Student: The target is a type II toxin-antitoxin system RelE/ParE family toxin from Bacteroidota.

Target sequence: MELKFTQYAIAHLVETVELTFSGATMKKREEVMDRVLEATRRLLEWPNAGQVETWMEGREHIYRRLVVGNFKVIYRVDGETIYITDIFDARQNPGRMKG

Starting minibinder: NEEEIEEELEEIARYLKRLLKLFDEMLSQEGLNIKQLKIFLRVMKKNFSKLRKLKKKKKPTEEEEEIAKKAENAIKILERIIEALEKQ

Folding the sequences together gives this model.
């Protein structure tokens, strides 16, 4: 199993941390980023740990979601590769609640 | 105050080190996307500017100076890639 981040996911992650934590210490920003990235690494052992994203049903791929604090990590498993396709702050996307 | 500057310098250098790892990941991919690269460049420049200001007030450690040089090089690389993509 290998883990790949899309350019969009990386850009969205770093931009979100800058905006959401603009008043926080650099230590806090690093801790948040480390926690999110560590959660993604655990998918190498547990690729199906994330909950299926039901609002994305009917797409070519099955997408899953991990929750890490206030962040959601959107990914798909394709063969032996895990693609992290988005990372975003759930507080800025409140309408995406699915059981 | 001088101790506070030293701590801020250490913290910004550690954060830039994290950004440099993400920089490597972003560039390892085929089909570079100019919009995403510009977002990353903006974040890199903002944090590098903060490091440069702190370096004027307190001499960085050898490790912090190495991180600063890598960040400056990464910014230059991003600028050259974006410029090339804009000419297409």
């Amino acid at each position: 199993m290998e883990l790949k981040f899309t350019q969009y996911a990386i850009a969205h992650l770093v931009e979100t941390v800058e905006l959401t934590f603009s008043g926080a210490t650099m230590k806090k920003r690093e801790e948040v980023m480390d926690r999110v990235l560590e959660a993604t690494r655990r998918l190498l052992e547990w690729p199906n740990a994330g909950q299926v994203e039901t609002w994305m049903e009917g797409r070519e791929h099955i997408y899953r979601r991990l929750v890490v604090g206030n962040f959601k990590v959107i990914y798909r498993v394709d063969g032996e590769t895990i693609y992290i396709t988005d990372i975003f702050d759930a507080r800025q996307n409140p309408g995406r609640m699915k059981g | 105050n001088e101790e506070e500057i030293e701590e801020e310098l250490e913290e910004i250098a550690r954060y830039l080190k994290r950004l440099l790892k993400l920089f490597d990941e972003m560039l390892s991919q085929e089909g570079l996307n100019i919009k995403q690269l510009k977002i990353f460049l903006r974040v890199m420049k903002k944090n590098f500017s903060k490091l440069r200001k702190l370096k004027k007030k307190k001499k960085p450690t050898e490790e912090e100076e190495e991180i600063a040089k890598k960040a400056e090089n990464a910014i230059k690389i991003l600028e050259r890639i974006i410029e090339a993509l804009e000419k297409q």

Tutor: Every structure and every effect on binding here is a computational prediction, not a measurement.

Student: The first trial combines I12V, L22I and Q36E in the binder. How does it fare?

Tutor: It ranks far worse, with no reliable bound arrangement. Originally, I12 touches target M26, L22 meets target M33 and L37, and Q36 lies against target Q7, Y8 and A11. Reshaping the hydrophobic side chains or adding a charge could be responsible, but the effects can't be separated.

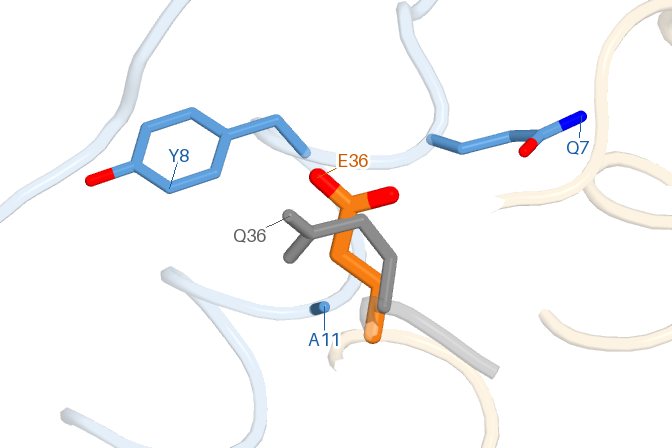
Q36E near target Q7, Y8 and A11, with the old side chain gray, the new one orange and target residues blue. Here and below, any dashes link polar atoms that lie close in one sampled model; the discussion ignores those that don't recur across predictions.

Student: What about M26L, in the binder's first helix?

Tutor: It ranks about the same, so methionine stays. Leucine keeps the contacts with target Q7 and I10 and gives up A11, suggesting that a shorter hydrophobic side chain suffices here.

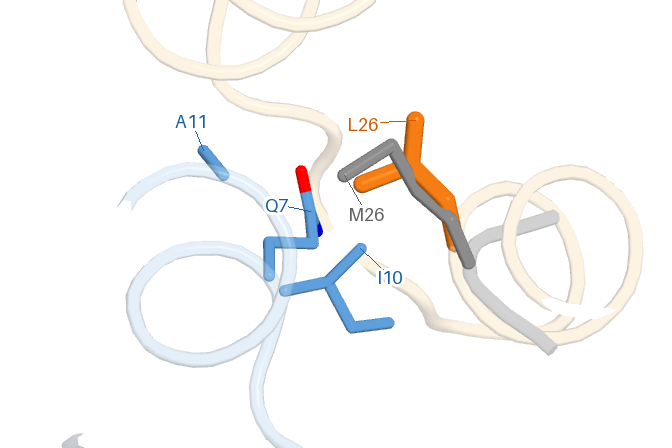
M26L with target Q7, I10 and A11.

Student: And Q29T with E30Q, in the binder's loop?

Tutor: The pair ranks worse. Q29 hydrogen-bonds to the backbone of target F5 and Q7 and touches T6, whereas threonine bonds only to Q7. Binder position 30 hardly meets the target either way, so the lost backbone bonding is a plausible cause, though not an isolated one.

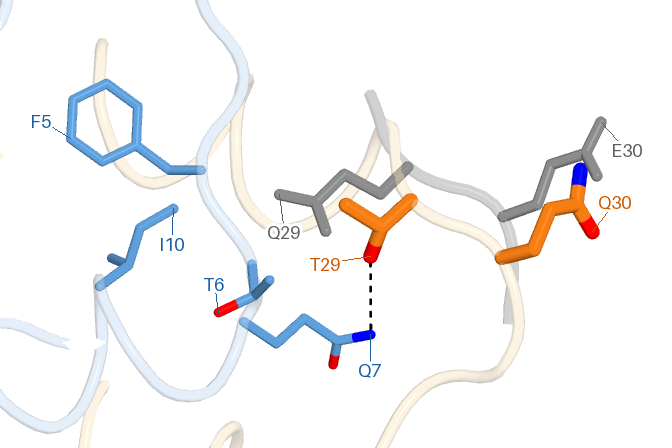
Q29T and E30Q with target F5, T6, Q7 and I10.

Student: What does Y15R do in the first helix?

Tutor: It is predicted to impair binding severely, leaving no dependable pose. The tyrosine lies against target M26, R29, E30 and M33 and hydrogen-bonds to E18. Arginine can donate hydrogen bonds too, but it lacks the aromatic ring and would put a positive charge near target R29, which may explain the loss.

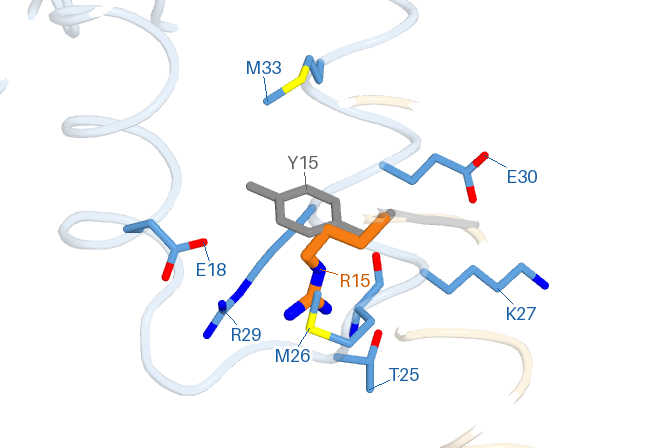
Y15R laid onto the earlier design's pose, with target E18, M26, R29, E30 and M33.

Student: How do Y15F, R18H and V43K do together?

Tutor: They come out far behind in the prediction, and the binder can't be placed with confidence. Phenylalanine lacks the hydroxyl that bonds to target E18, histidine is unlikely to preserve R18's salt bridge with target D34, and lysine adds charge where V43 meets target V14 and E18. Any of these could contribute.

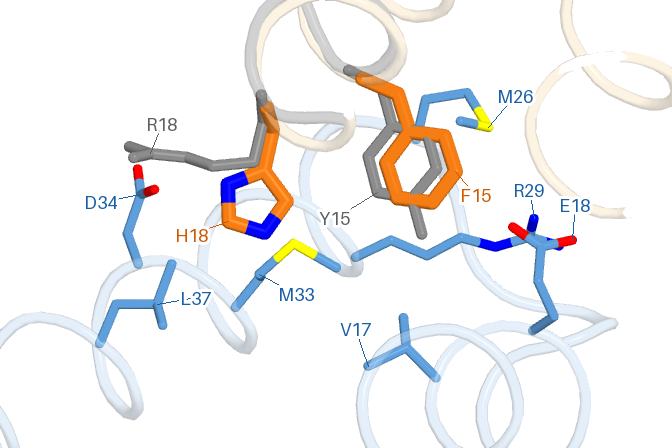
Y15F and R18H laid onto the earlier design's pose, with target E18, M26, R29, M33, D34 and L37.

Student: What happens with L22I and L37K?

Tutor: The predicted effect is strongly negative, again without a trustworthy pose. Binder L37, in the second helix, only grazes target Q7, while L22 rests against target M33 and L37. Isoleucine branches closer to the backbone and may fit poorly, but the lysine could also disturb the binder's own fold.

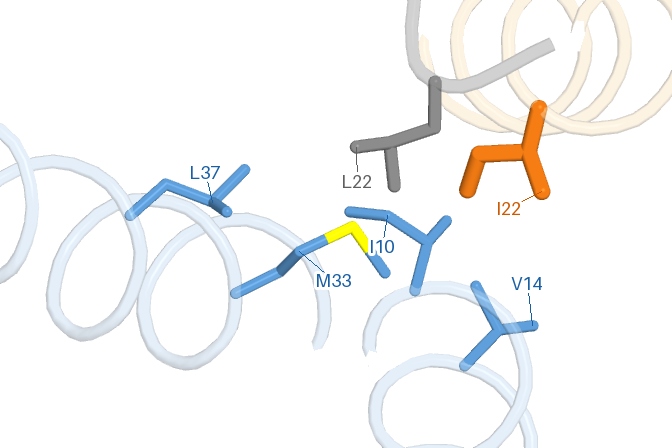
L22I with target I10, V14, M33 and L37.

Student: And tyrosines in the first helix, R18Y and L22Y?

Tutor: That ranks far worse, and no convincing complex emerges. Both original residues touch target M33, so the rings may crowd the same patch. The substitution at 18 also removes the charge that pairs with target D34.

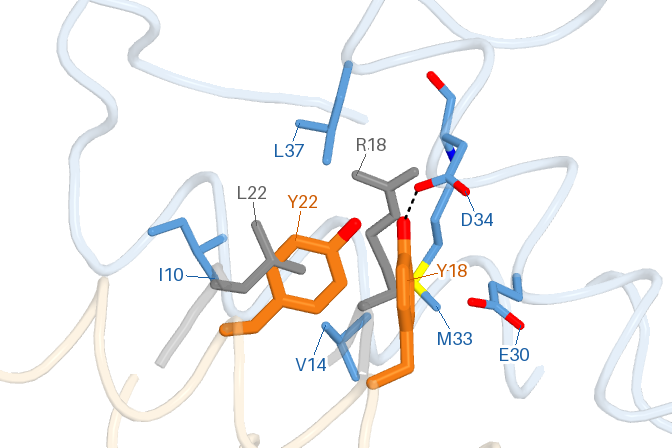
L22Y and R18Y with target I10, V14, E30, M33, D34 and L37.

Student: What about L22W, M26Q and E30D?

Tutor: These fall far behind in the prediction, with the pose unresolved. Tryptophan adds bulk beside target M33 and L37, and glutamine puts a polar group where binder M26 meets target Q7, I10 and A11. Both seem likelier causes than the peripheral binder position 30, though that is an inference.

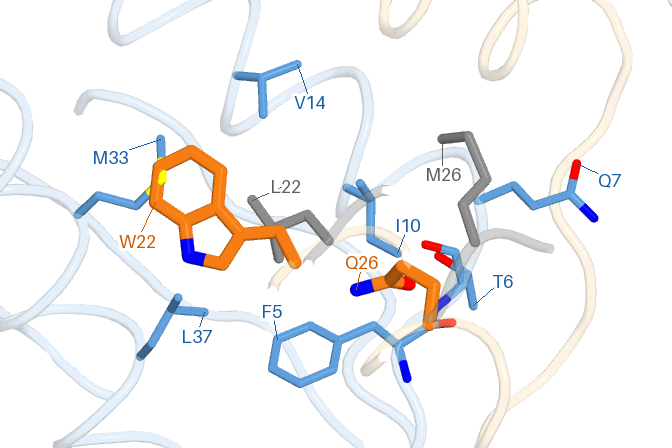
M26Q and L22W laid onto the earlier design's pose, with target Q7, I10, M33 and L37.

Student: How does R18Q fare alone?

Tutor: It ranks better and becomes the best design so far. Arginine forms a salt bridge with target D34 but also sits near the positively charged target R41. Glutamine gives up both, keeps touching target M33, and meets target E30, hydrogen-bonding to its backbone. Elsewhere, binder E11 gains contact with target M26, and binder M26 loses target A11. Relief from repulsion by R41 may outweigh the lost salt bridge.

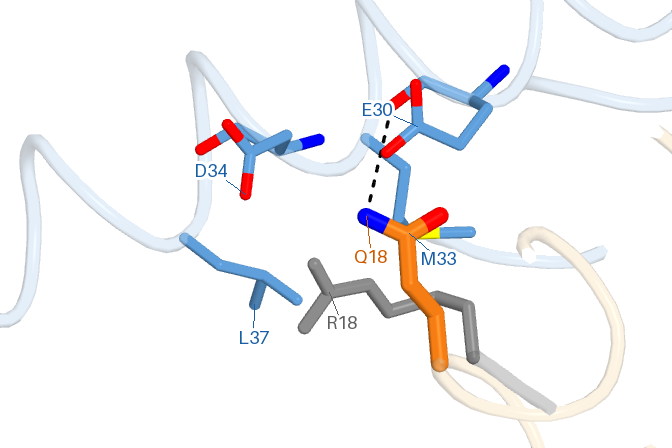
R18Q with target E30, M33, D34 and L37.

Student: On that background, what do I12T, R14K and Q36H do?

Tutor: They are predicted to improve binding, and all are carried forward. The contacts don't explain why. H36 meets target Q7, Y8 and A11 just as glutamine does, T12 only brushes target M26, and position 14 stays marginal to target E30. Binder Q18 even loses its backbone hydrogen bond, and binder E11 comes near the like-charged target E30.

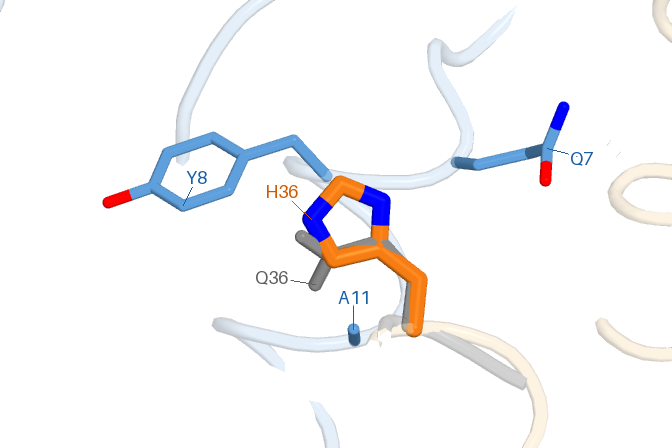
Q36H with target Q7, Y8 and A11.

Student: What about Y15H with F40R?

Tutor: The pair ranks far worse and yields no credible pose. Histidine offers a smaller, more polar ring to the patch around target V17, M26 and M33. Arginine brings charge to where F40, in the second helix, covers target I10 and V14. Both plausibly spoil hydrophobic contact.

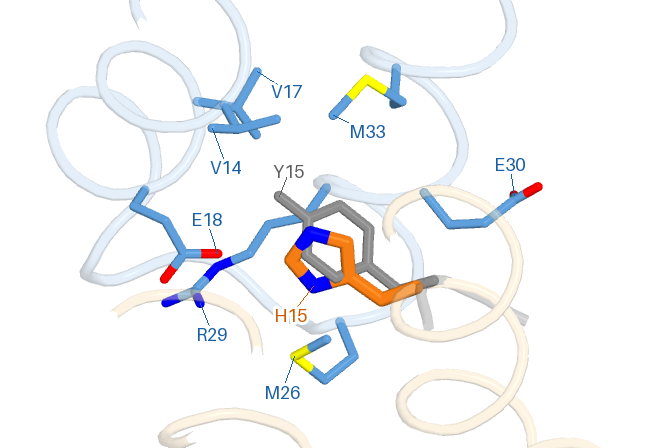
Y15H laid onto the earlier design's pose, with target V17, E18, M26, R29 and M33.

Student: And Y15F with I39L?

Tutor: The predicted effect is strongly negative. Phenylalanine still meets target V17, M26, R29 and M33, but cannot hydrogen-bond to E18. Leucine at 39 keeps target E15 and loses A11. Binder Q18 regains its bond to the backbone of target E30, apparently without making up for those losses.

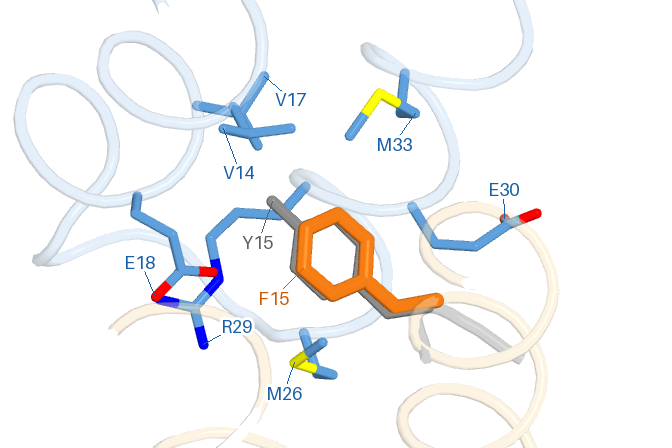
Y15F with target V17, E18, M26, R29 and M33.

Student: What does E30M do in the binder's loop?

Tutor: It comes out behind in the prediction. Both side chains make only glancing contact with target Q7, so the interface offers no explanation. Perhaps this loop position prefers a polar residue.

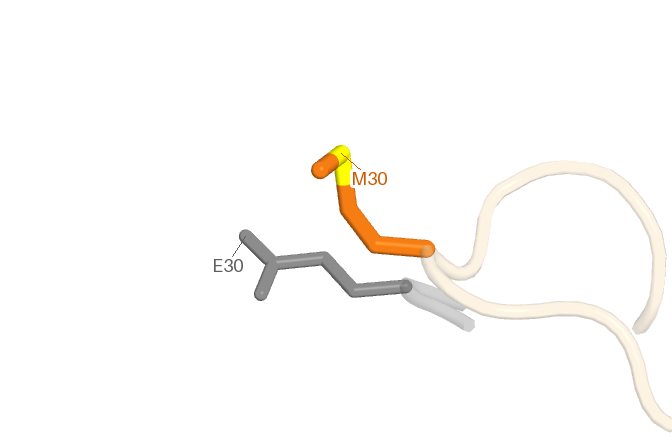
E30M, with no target residue close enough to be drawn.

Student: How about L22W, N33H and R42N?

Tutor: Together they are predicted to impair binding greatly. L22 touches target I10 and M33 in the best design so far, whereas tryptophan meets target F5, I10 and L37. H33 preserves the loop's backbone hydrogen bond to target Q7, but N42 loses the salt bridge to target E15. Binder Y15 also loses its bond to target E18 and its contact with R29, hinting that the bulky ring shifts the helix.

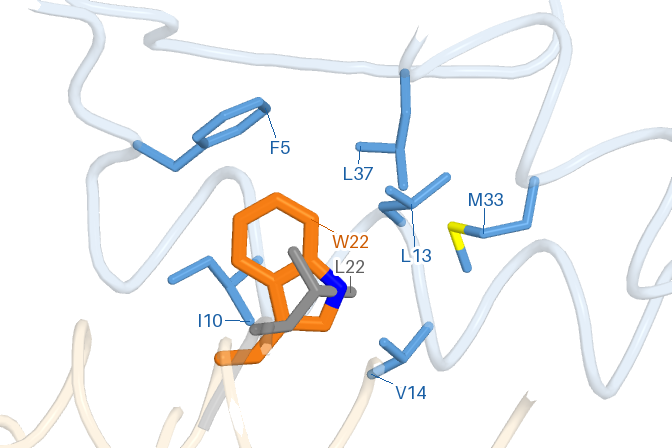
L22W with target F5, I10, M33 and L37.

Student: What happens when Y15F is paired with L19F?

Tutor: It ranks worse. F19 keeps leucine's contact with target V14 and adds M33, while F15 adds target E30 but again lacks the bond to E18. Extra contact doesn't seem to replace that hydrogen bond, although Y15F is not tested alone here.

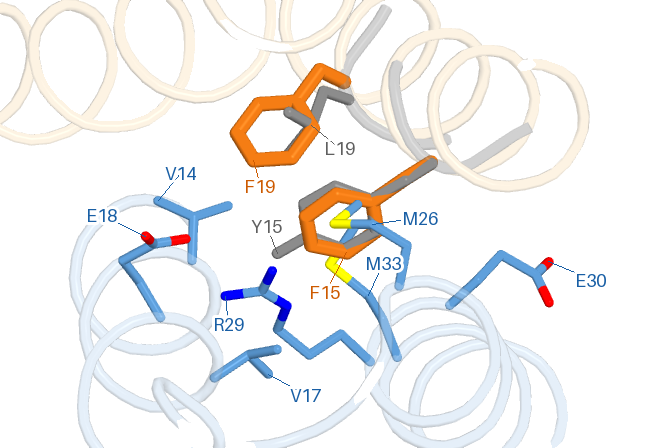
Y15F and L19F with target V14, E18, E30 and M33.

Student: And Q29N with I39Y?

Tutor: They come out far behind in the prediction. Q29 at this stage bonds only to the backbone of target F5, and asparagine adds the backbone of Q7. Tyrosine at 39, however, trades target A11 for V14. Binder R42 loses its salt bridge to target E15, binder N47 its bond to target E18, and binder M26 its contact with target Q7. The large ring may be prying the second helix away.

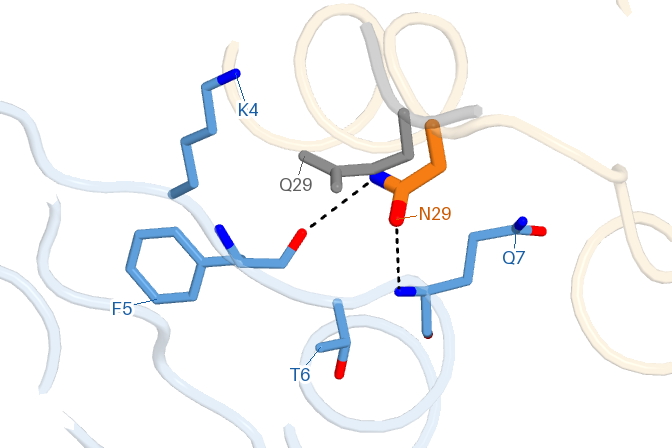
Q29N with target K4, F5, T6 and Q7.

Student: What about L22I, E25Q and F40L?

Tutor: This ranks far worse, with no settled placement of the binder. All the original residues touch target I10. E25 also hydrogen-bonds to the backbone of target F5, and F40 covers target V14. Altering so much around I10 may undo the fit, but no single substitution can be blamed.

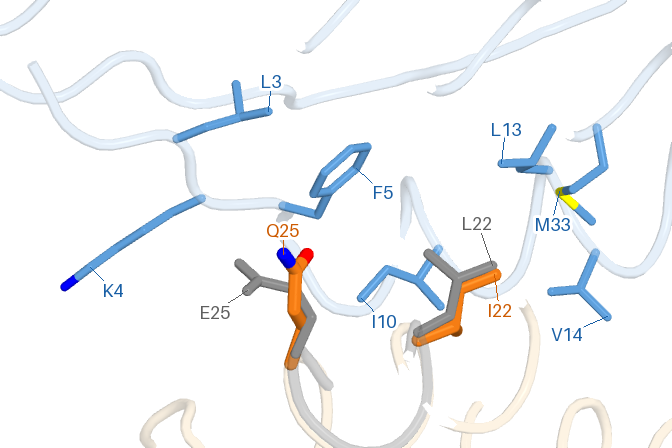
L22I and E25Q with target F5, I10, V14 and M33.

Student: How does Q18K with Q29N fare?

Tutor: The predicted effect is positive, and both are kept. Where glutamine touches only target M33, lysine also reaches L37 and forms salt bridges with target E30 and D34, without the starting arginine's close approach to R41. N29 bonds to the backbone of target F5 and Q7 and touches T6, and binder M26 recovers target A11. The credit can't be divided, but the result suggests that I39Y drives the earlier loss with Q29N.

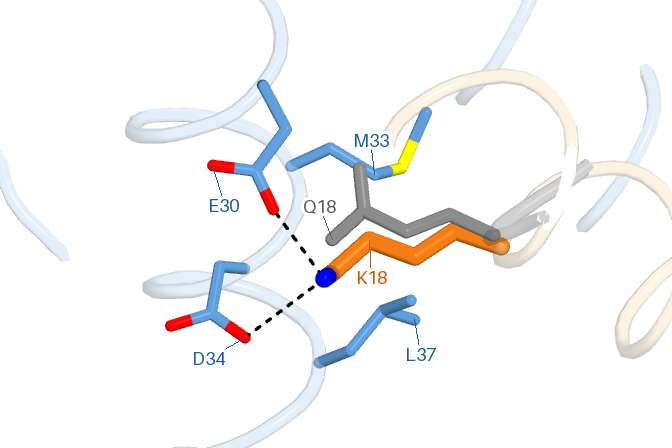
Q18K with target E30, M33, D34 and L37.

Student: Which design is best overall?

Tutor: The one just described, which ranks far better than the start and has a confidently predicted interface. It carries I12T, R14K, R18K, Q29N and Q36H.

Final sequence: NEEEIEEELEETAKYLKKLLKLFDEMLSNEGLNIKHLKIFLRVMKKNFSKLRKLKKKKKPTEEEEEIAKKAENAIKILERIIEALEKQ

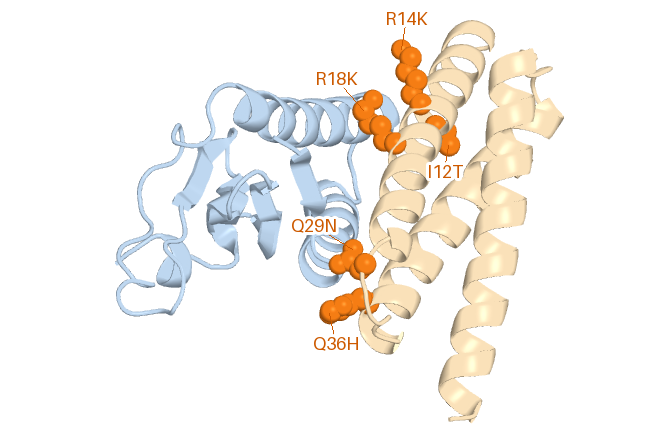
The whole final complex, with the target pale blue, the binder pale orange and side chains that differ from the start as orange spheres.

Student: So what does this target want from a binder?

Tutor: The predictions favor hydrophobic cover for target I10, V14 and M33, edged with polar contacts. In the first helix, they favor tyrosine at 15, with its ring against target M26 and M33 and its hydroxyl bonded to E18. Leucines at 19 and 22 meet target V14 and I10, and either methionine or leucine serves at 26. At 18, the best design has a lysine pairing with target E30 and D34 while staying clear of R41.

Binder E25 and N29 hydrogen-bond to the target backbone around F5, and the loop's own backbone bonds to target Q7. In the second helix, H36 lies against target Y8, while I39, F40 and V43 cover target A11, I10 and V14. Binder R42 pairs with target E15, and binder K46 and N47 engage target E18.

The predictions argue against replacing binder Y15, putting isoleucine or large rings at 22, adding bulk at 39, introducing charge at 40 or 43, and placing methionine at 30. Only Y15R and E30M are isolated among those losses, so the other cautions are less certain.